# What does a helix-and-loop patch on an MPN domain ask of a binder?

How does a small protein hold on to a surface that is greasy in the middle and charged at the edges? The site here offers isoleucine, leucine, proline and phenylalanine side chains, which favor nonpolar partners that shield them from water. Around them sit serine, threonine, histidine, aspartate and glutamate, which lose favorable contacts with water if they are buried without a polar partner. A binder has to satisfy both kinds of neighbor at once.

The target is an MPN domain-containing protein from Pristionchus. The binder is a minibinder of 65 residues built from three helices. Every structure and every outcome below is computed; nobody has made these proteins or measured their binding.

Target sequence: MTIDVDTLPYATIVLHALKYPAKAVYGLLLGEAKGSKVKVSNVVPLAHEASPLSPSLEIALTLVSSRPNGESIVGVYYAPQNLKETGASPTAIRLAQKISAINGCPATIVELQNVKLEGGCQNECLIGRQSNEGAWKEVSISASQDTLTTVSLAAQRRLHRDVVDFENHLDAPESDFYNAALASSILESY

Starting binder sequence: NSYEEQIEKLTEIVYKTYTEKQVEKVLEILDEHAEYLDEQWKVFKKIIKKALKLHKKENKKKKKQ

Predicted starting complex, target first:
């Protein structure tokens, strides 16, 4: 089982966590799942508050699922609030289970390792988790040097300030939680 | 701005951003959670209901031309 994360989603996950360094953040993974291979081509930032029982995540799933496009929701990403937190997030597991129920196949979890962000975001910092026979199993996620350079430059340009998650959208519905403008800025920053 | 002016502004934004079907589905989810909504979510539900009314009103106008 492999998980490939493109440069844009990789950078957006890191930037989301950098925008809210004292909070856990969550979002959706978009892409394709074919057999044992998962490819993440985009993300949708959802939340920066710990609220696993809020209707906001179910509403966001509904809105994203209703988009006309070729990308499927393949999983969730998560960055923990506490650097010393161990184990998979209960909220991320609940989201993954909801996505699995909708899709009829297992969803993927991508976790950001906050400790790896030190030193200007130049290190690989994402790991995958996939369900295998009821147990969550860690899956390595490699990042190309181009990806790591793009992430580091985006952080230096303070692009994390421009991330819009669904919680931001609820407070200011004119904001675009699909982050089309941010995506353009990220891809120009290498 | 008054509270009601803010509600009307947000209603117009939601009406223009979401389709009628999306608004209907969001309202269904909010209704399923109605007993547990805090005050912020109750205000959002009010905005969603208003946006649905705008969609239905505009669709009636389009049928009449």

Where do the two proteins meet? The target contributes one helical stretch from Pro55 to Ser66, a second from Phe166 to Asp171, and loop residues Ser54, Pro173 and Glu174. On the binder, helix 1 places Leu10, Ile13 and Val14 against the target's Pro173. Helix 2 runs along the first target stretch, with Val26, Ile29 and Leu30 all meeting the target's Ile59. Helix 3 brings Trp41 and Phe44 to the target's Leu170. Each mutant below is compared with the current lead, which at first is this starting design.

## 1. Ile29His

What happens if a nonpolar residue in the middle of helix 2 becomes a more polar, aromatic one? In the current lead, binder Ile29 lies against the target's Glu58, Ile59 and Thr62. The mutation puts histidine there.

Result: the mutant is predicted to bind more weakly, and the current lead stays. The model gives no reliable placement for the mutant, so the contacts of His29 can't be read. A likely reason is that histidine is a poorer partner than isoleucine for the nonpolar side chain of the target's Ile59.

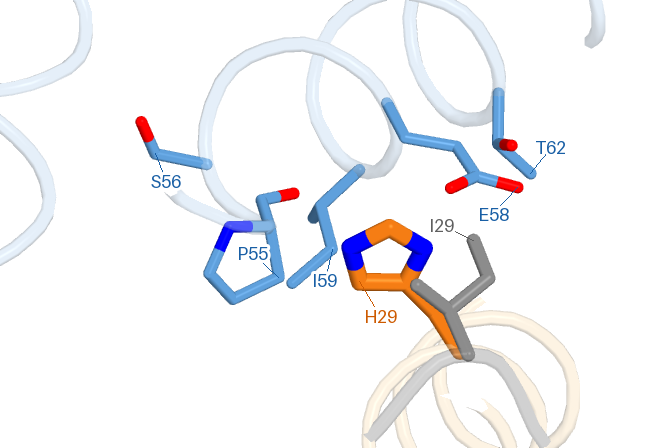
Ile29His laid onto the earlier design's pose, with the target's Pro55, Ser56, Glu58, Ile59 and Thr62; the old side chain is gray, the new one orange and the target's residues blue. These views use one predicted model apiece and draw its polar contacts as dashes; a bond that most other predictions lack is treated as absent in the text.

## 2. Leu30Arg

Can the next position along helix 2 carry a positive charge? Binder Leu30 touches the target's Ile59, a purely nonpolar contact. The mutation replaces it with arginine, which is longer and charged.

Result: the predicted effect is negative, and the current lead is unchanged. Again the model offers no trustworthy position for the new side chain. The probable cause is charge: arginine gains nothing from a nonpolar neighbor such as Ile59 and pays a price for leaving water.

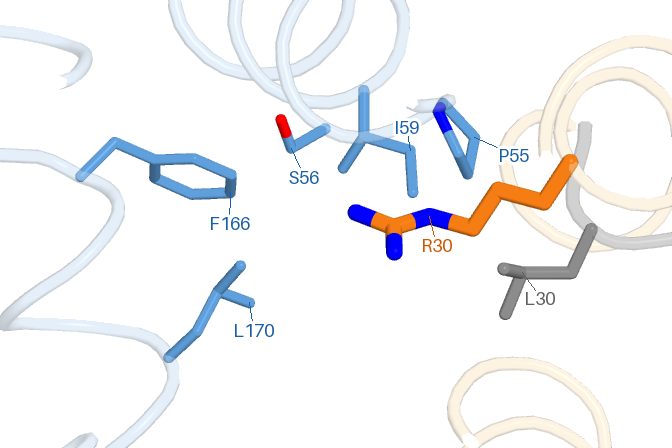
Leu30Arg laid onto the earlier design's pose, with the target's Pro55, Ser56, Ile59, Phe166 and Leu170.

## 3. Leu10Ala and His33Met

What if two separate contacts change together? Binder Leu10, in helix 1, rests on the target's Pro173. Binder His33, in helix 2, rests on the target's Pro55. This mutant shortens the first to alanine and swaps the second for methionine, which is nonpolar and flexible.

Result: the pair is predicted to bind more weakly, so neither mutation is kept. Neither new side chain has a dependable modelled position. Alanine is probably too small to replace leucine's contact with Pro173, but the two mutations arrive together, and this mutant can't say which one does the harm.

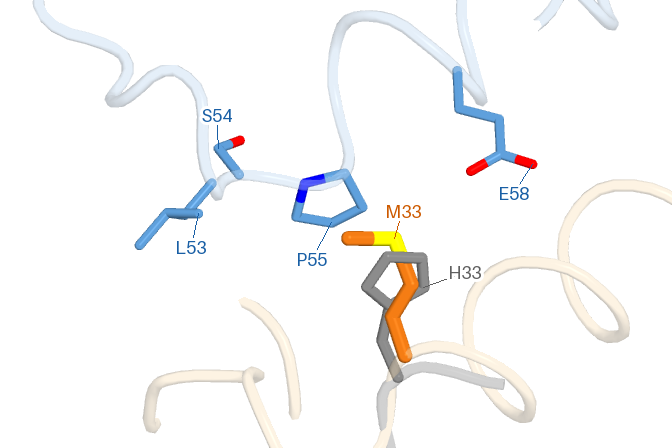
His33Met, with the target's Leu53, Ser54, Pro55 and Glu58.

## 4. Leu30Val

If charge is a doubtful choice at position 30, what about a smaller nonpolar residue? Binder Leu30 still touches the target's Ile59, and the mutation to valine keeps the greasy character while removing some length.

Result: this mutant too is predicted to bind more weakly than the current lead, which remains in place. The contacts of Val30 are not resolved with any confidence. One plausible reading is size: valine is shorter than leucine and may fill the space beside Ile59 less well.

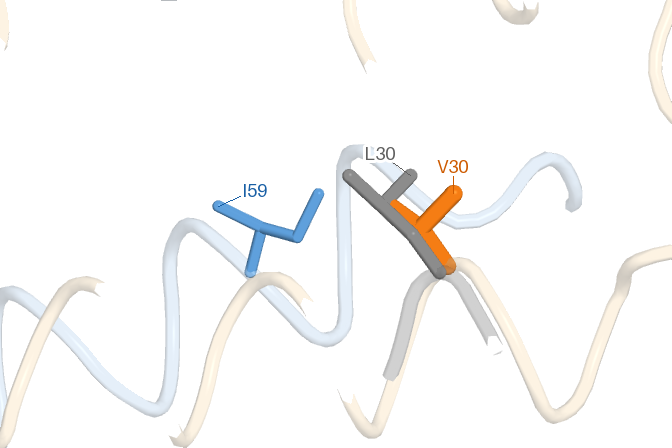
Leu30Val, with the target's Ile59.

## 5. Glu32Met

Does it pay to remove a clash of like charges? Binder Glu32, in helix 2, sits near the target's Glu58, and both are negative. The mutation to methionine takes the binder's charge away.

Result: the predicted effect is negative, which may surprise anyone who counts charges alone. The current lead keeps Glu32. No reliable position is available for Met32, and the contacts don't explain the outcome. The lesson is a modest one: an apparent repulsion on a list of contacts is not proof that removing it will help.

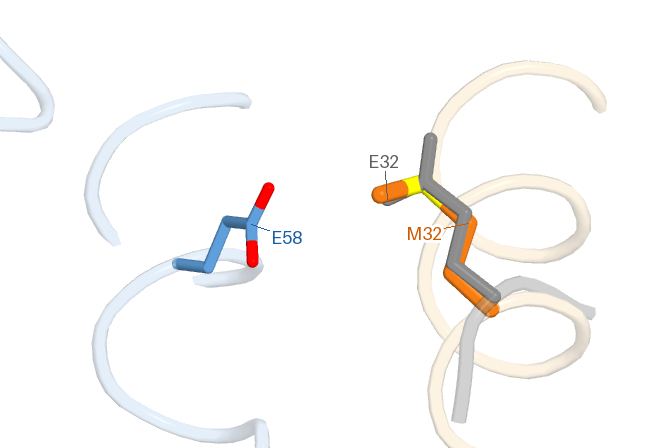
Glu32Met, with the target's Glu58.

## 6. Gln22Tyr

Can a large aromatic residue take over from a polar one that does two jobs? Binder Gln22, near the start of helix 2, leans on the target's Leu63 and hydrogen-bonds to the target's Ser66. The mutation installs tyrosine.

Result: the mutant is predicted to bind more weakly, and Gln22 stays in the current lead. How Tyr22 would meet the target is left uncertain by the model. Tyrosine is much bulkier than glutamine, so it may not fit a spot that glutamine already fills while bonding to Ser66.

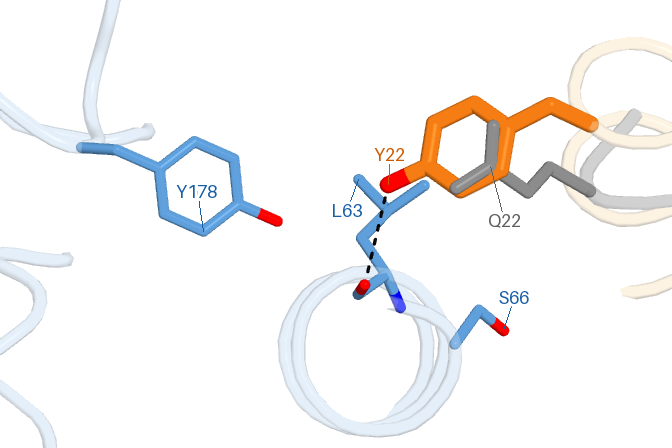
Gln22Tyr, with the target's Leu63, Ser66 and Tyr178.

## 7. Ile29Leu and Leu37Lys

Would position 29 accept a close relative of isoleucine, with a charge added elsewhere? Binder Ile29 meets the target's Glu58, Ile59 and Thr62. Binder Leu37, in the loop after helix 2, makes only slight contact with the target's Pro55. The mutant carries leucine at 29 and lysine at 37.

Result: together the mutations are predicted to weaken binding, and the current lead holds. Neither replacement has a dependable placement. Ile29Leu changes only the shape of a nonpolar side chain, whereas Leu37Lys brings in a charge near a proline. The charge is the easier suspect, but this pair alone can't settle the matter.

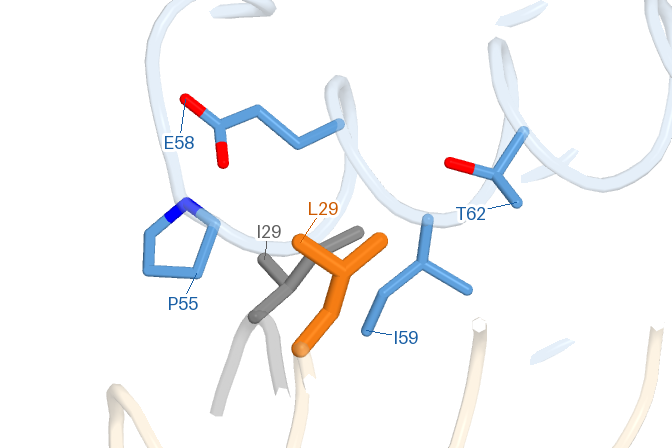
Ile29Leu, with the target's Pro55, Glu58, Ile59 and Thr62.

## 8. Tyr18His

Can one hydrogen-bonding ring stand in for another? Binder Tyr18, in the loop between helices 1 and 2, touches the target's Leu63 and His169 and also hydrogen-bonds to His169. The mutation gives histidine, a smaller and more polar ring.

Result: the mutant is predicted to bind more weakly, so the current lead retains Tyr18. The new contacts can't be read with confidence. Histidine's smaller size probably makes it harder to reach both Leu63 and His169 as tyrosine does.

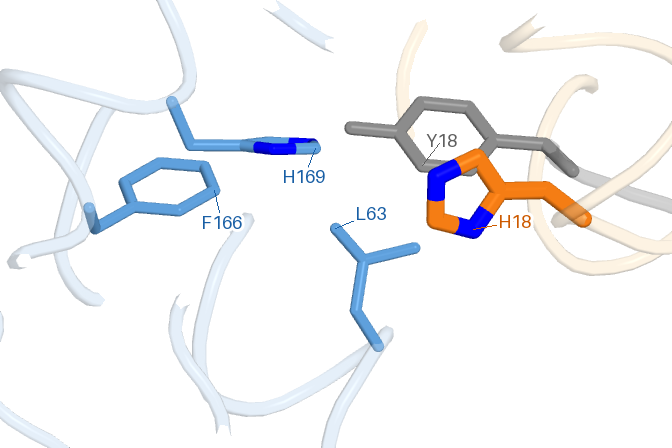
Tyr18His, with the target's Leu63, Phe166 and His169.

## 9. Glu35Asp and Tyr36Ile

Do residues without a steady contact matter? Binder Glu35 and Tyr36 both lie in the loop between helices 2 and 3, and neither has a lasting partner on the target. The mutant shortens the acid to aspartate and turns the tyrosine into isoleucine.

Result: the pair is predicted to bind more tightly, and both mutations enter the current lead. Asp35 still has no steady partner, while Ile36 grazes the target's Leu53. That small nonpolar contact may help, but it looks too slight to explain the gain, and the credit can't be divided between the two mutations.

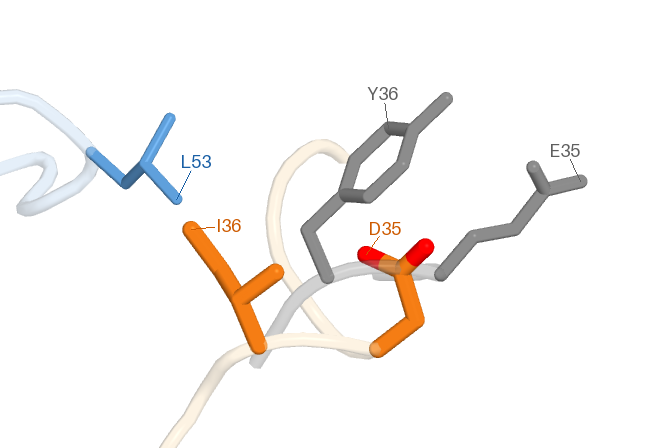
Tyr36Ile and Glu35Asp, with the target's Leu53.

## 10. Gln6Tyr

Can helix 1 gain a new contact near its beginning? Binder Gln6 has no steady partner on the target. The mutation to tyrosine offers a larger side chain with both an aromatic ring and a hydroxyl group.

Result: the predicted effect is negative, and the current lead keeps Gln6. Tyr6 does reach the target's Asp171, but only lightly. The contacts give no clear reason for the loss; they show only that an added touch need not improve the prediction.

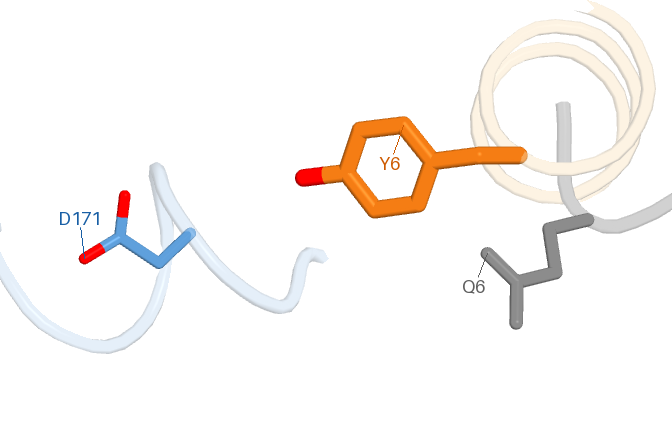
Gln6Tyr, with the target's Asp171.

## 11. Leu30Val

Does the answer at position 30 depend on the rest of the binder? The same mutation is now made in a current lead that carries Asp35 and Ile36. Binder Leu30 again touches the target's Ile59 before it is shortened to valine.

Result: the mutant is predicted to bind much more weakly, a larger loss than the same change shows in the starting design. Val30 has no reliable modelled contacts here either. The shorter side chain remains the likely problem, though why the penalty grows is not visible in the contacts.

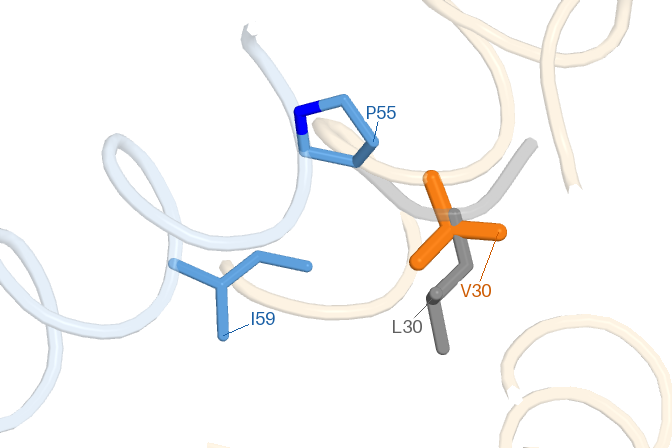
Leu30Val, with the target's Pro55 and Ile59.

## 12. Leu37Lys

What does lysine at position 37 do on its own? Binder Leu37 makes a marginal contact with the target's Pro55, and this mutant changes nothing else in the current lead.

Result: binding is predicted to be far weaker, and Leu37 stays. The position of Lys37 is unresolved. A charged side chain is probably a poor exchange for a nonpolar one beside proline. The outcome also makes lysine a stronger suspect in the earlier pair with Ile29Leu, although that pair was made in a different lead.

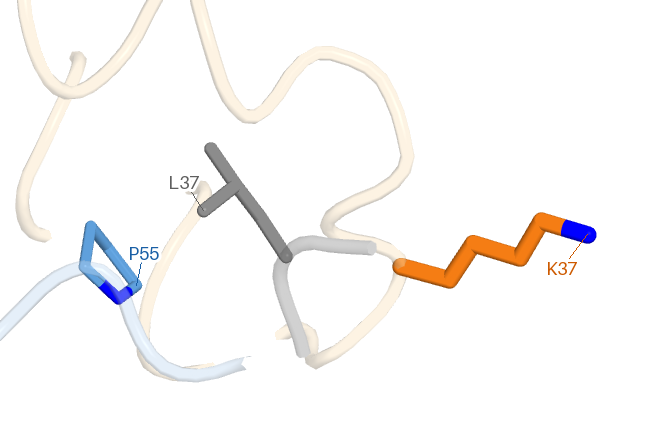
Leu37Lys laid onto the earlier design's pose, with the target's Pro55.

## 13. Leu10Met

Can position 10 change while remaining long and nonpolar? Binder Leu10 lies against the target's Pro173 from helix 1. The mutation to methionine trades a branched side chain for an unbranched, more flexible one.

Result: the mutant is predicted to bind more tightly and becomes the current lead. Met10 keeps the contact with Pro173. Its flexibility may let it settle better against the proline, but the list of contacts is the same before and after, so this is a tentative explanation.

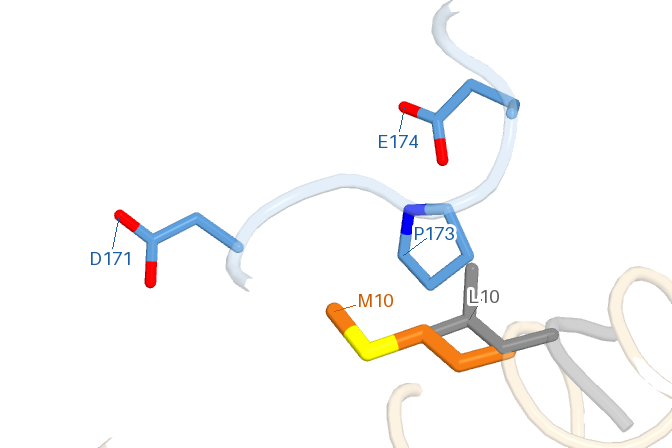
Leu10Met, with the target's Asp171, Pro173 and Glu174.

## 14. Ile13Val

How much side chain does position 13 need? In the current lead, binder Ile13 touches the target's Pro173 and Glu174 from helix 1. The mutation to valine removes one carbon and keeps the branched, nonpolar shape.

Result: the predicted effect is positive, and Val13 is carried forward. It touches the same two target residues, so the contacts don't account for the improvement. Perhaps the slightly smaller side chain simply fits this spot with less crowding.

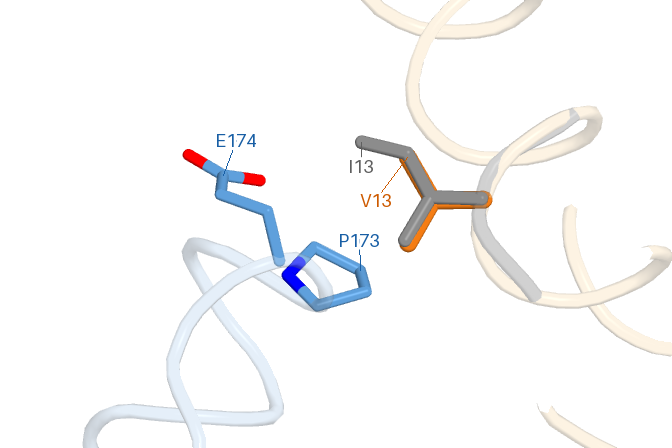
Ile13Val, with the target's Pro173 and Glu174.

## 15. Trp41Leu

Is the largest side chain at the interface also the best one? In the current lead, binder Trp41, in helix 3, spreads over the target's Pro55, Ser56, Ile59, Phe166 and Leu170. The mutation to leucine keeps a nonpolar residue but gives up the big aromatic ring.

Result: the mutant is predicted to bind more tightly and replaces the current lead. Leu41 retains Pro55, Ser56 and Leu170 but gives up Ile59 and Phe166. Nearby, binder Ile36 now rests on Pro55, while Leu37 no longer does. The smaller side chain may make room for Ile36, though fewer contacts at position 41 do not by themselves explain a gain.

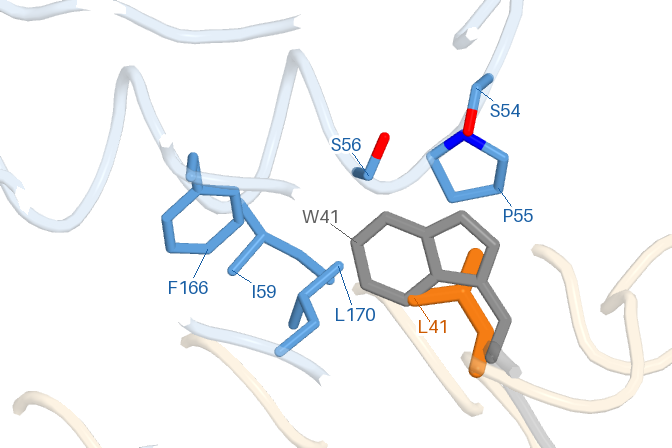
Trp41Leu, with the target's Ser54, Pro55, Ser56, Ile59, Phe166 and Leu170.

## The best design

The last mutant is the overall best, and it is predicted to bind far more tightly than the starting design. It carries Leu10Met, Ile13Val, Glu35Asp, Tyr36Ile and Trp41Leu.

Final binder sequence: NSYEEQIEKMTEVVYKTYTEKQVEKVLEILDEHADILDEQLKVFKKIIKKALKLHKKENKKKKKQ

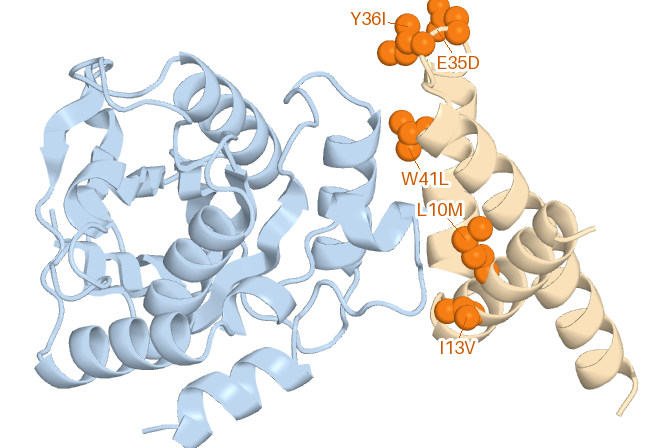
The whole final complex, with the target pale blue, the binder pale orange, and the side chains that differ from the start shown as orange spheres.

## What does this target want from a binder?

At the target's Pro173, the predictions favor nonpolar side chains from helix 1. Methionine at 10 and valine at 13 do better than the original leucine and isoleucine, and Val14 adds a third contact. Alanine at 10 looks risky, but it was tried only alongside His33Met.

Along the target's first helical stretch, the need is for well-fitted nonpolar residues. Leu30 is the clearest case: arginine and valine both lose, so neither charge nor a shorter chain suits the contact with Ile59. Ile29 is best kept, since histidine loses there; the evidence against leucine is clouded by its partner, Leu37Lys. Val26 also meets Ile59 and Leu63, but no mutant tests it.

Polar contacts matter at the edges. The predictions favor keeping Tyr18, which bonds to the target's His169, and Gln22, which bonds to Ser66. In the final model, binder His33 bonds to the target's Glu58, and the side chain of Gln40 bonds to Asp171 and to the backbone of Glu167. Glu32 is also worth keeping, despite lying near Glu58.

Around the target's Pro55 and Leu170, moderate nonpolar side chains do well: leucine at 41 is preferred to tryptophan, and isoleucine at 36 belongs to a favorable pair. Lysine at 37 is best avoided. The broader lesson is to match size and polarity to each spot, and not to assume that a bigger side chain, an extra contact or one fewer like charge will improve the prediction.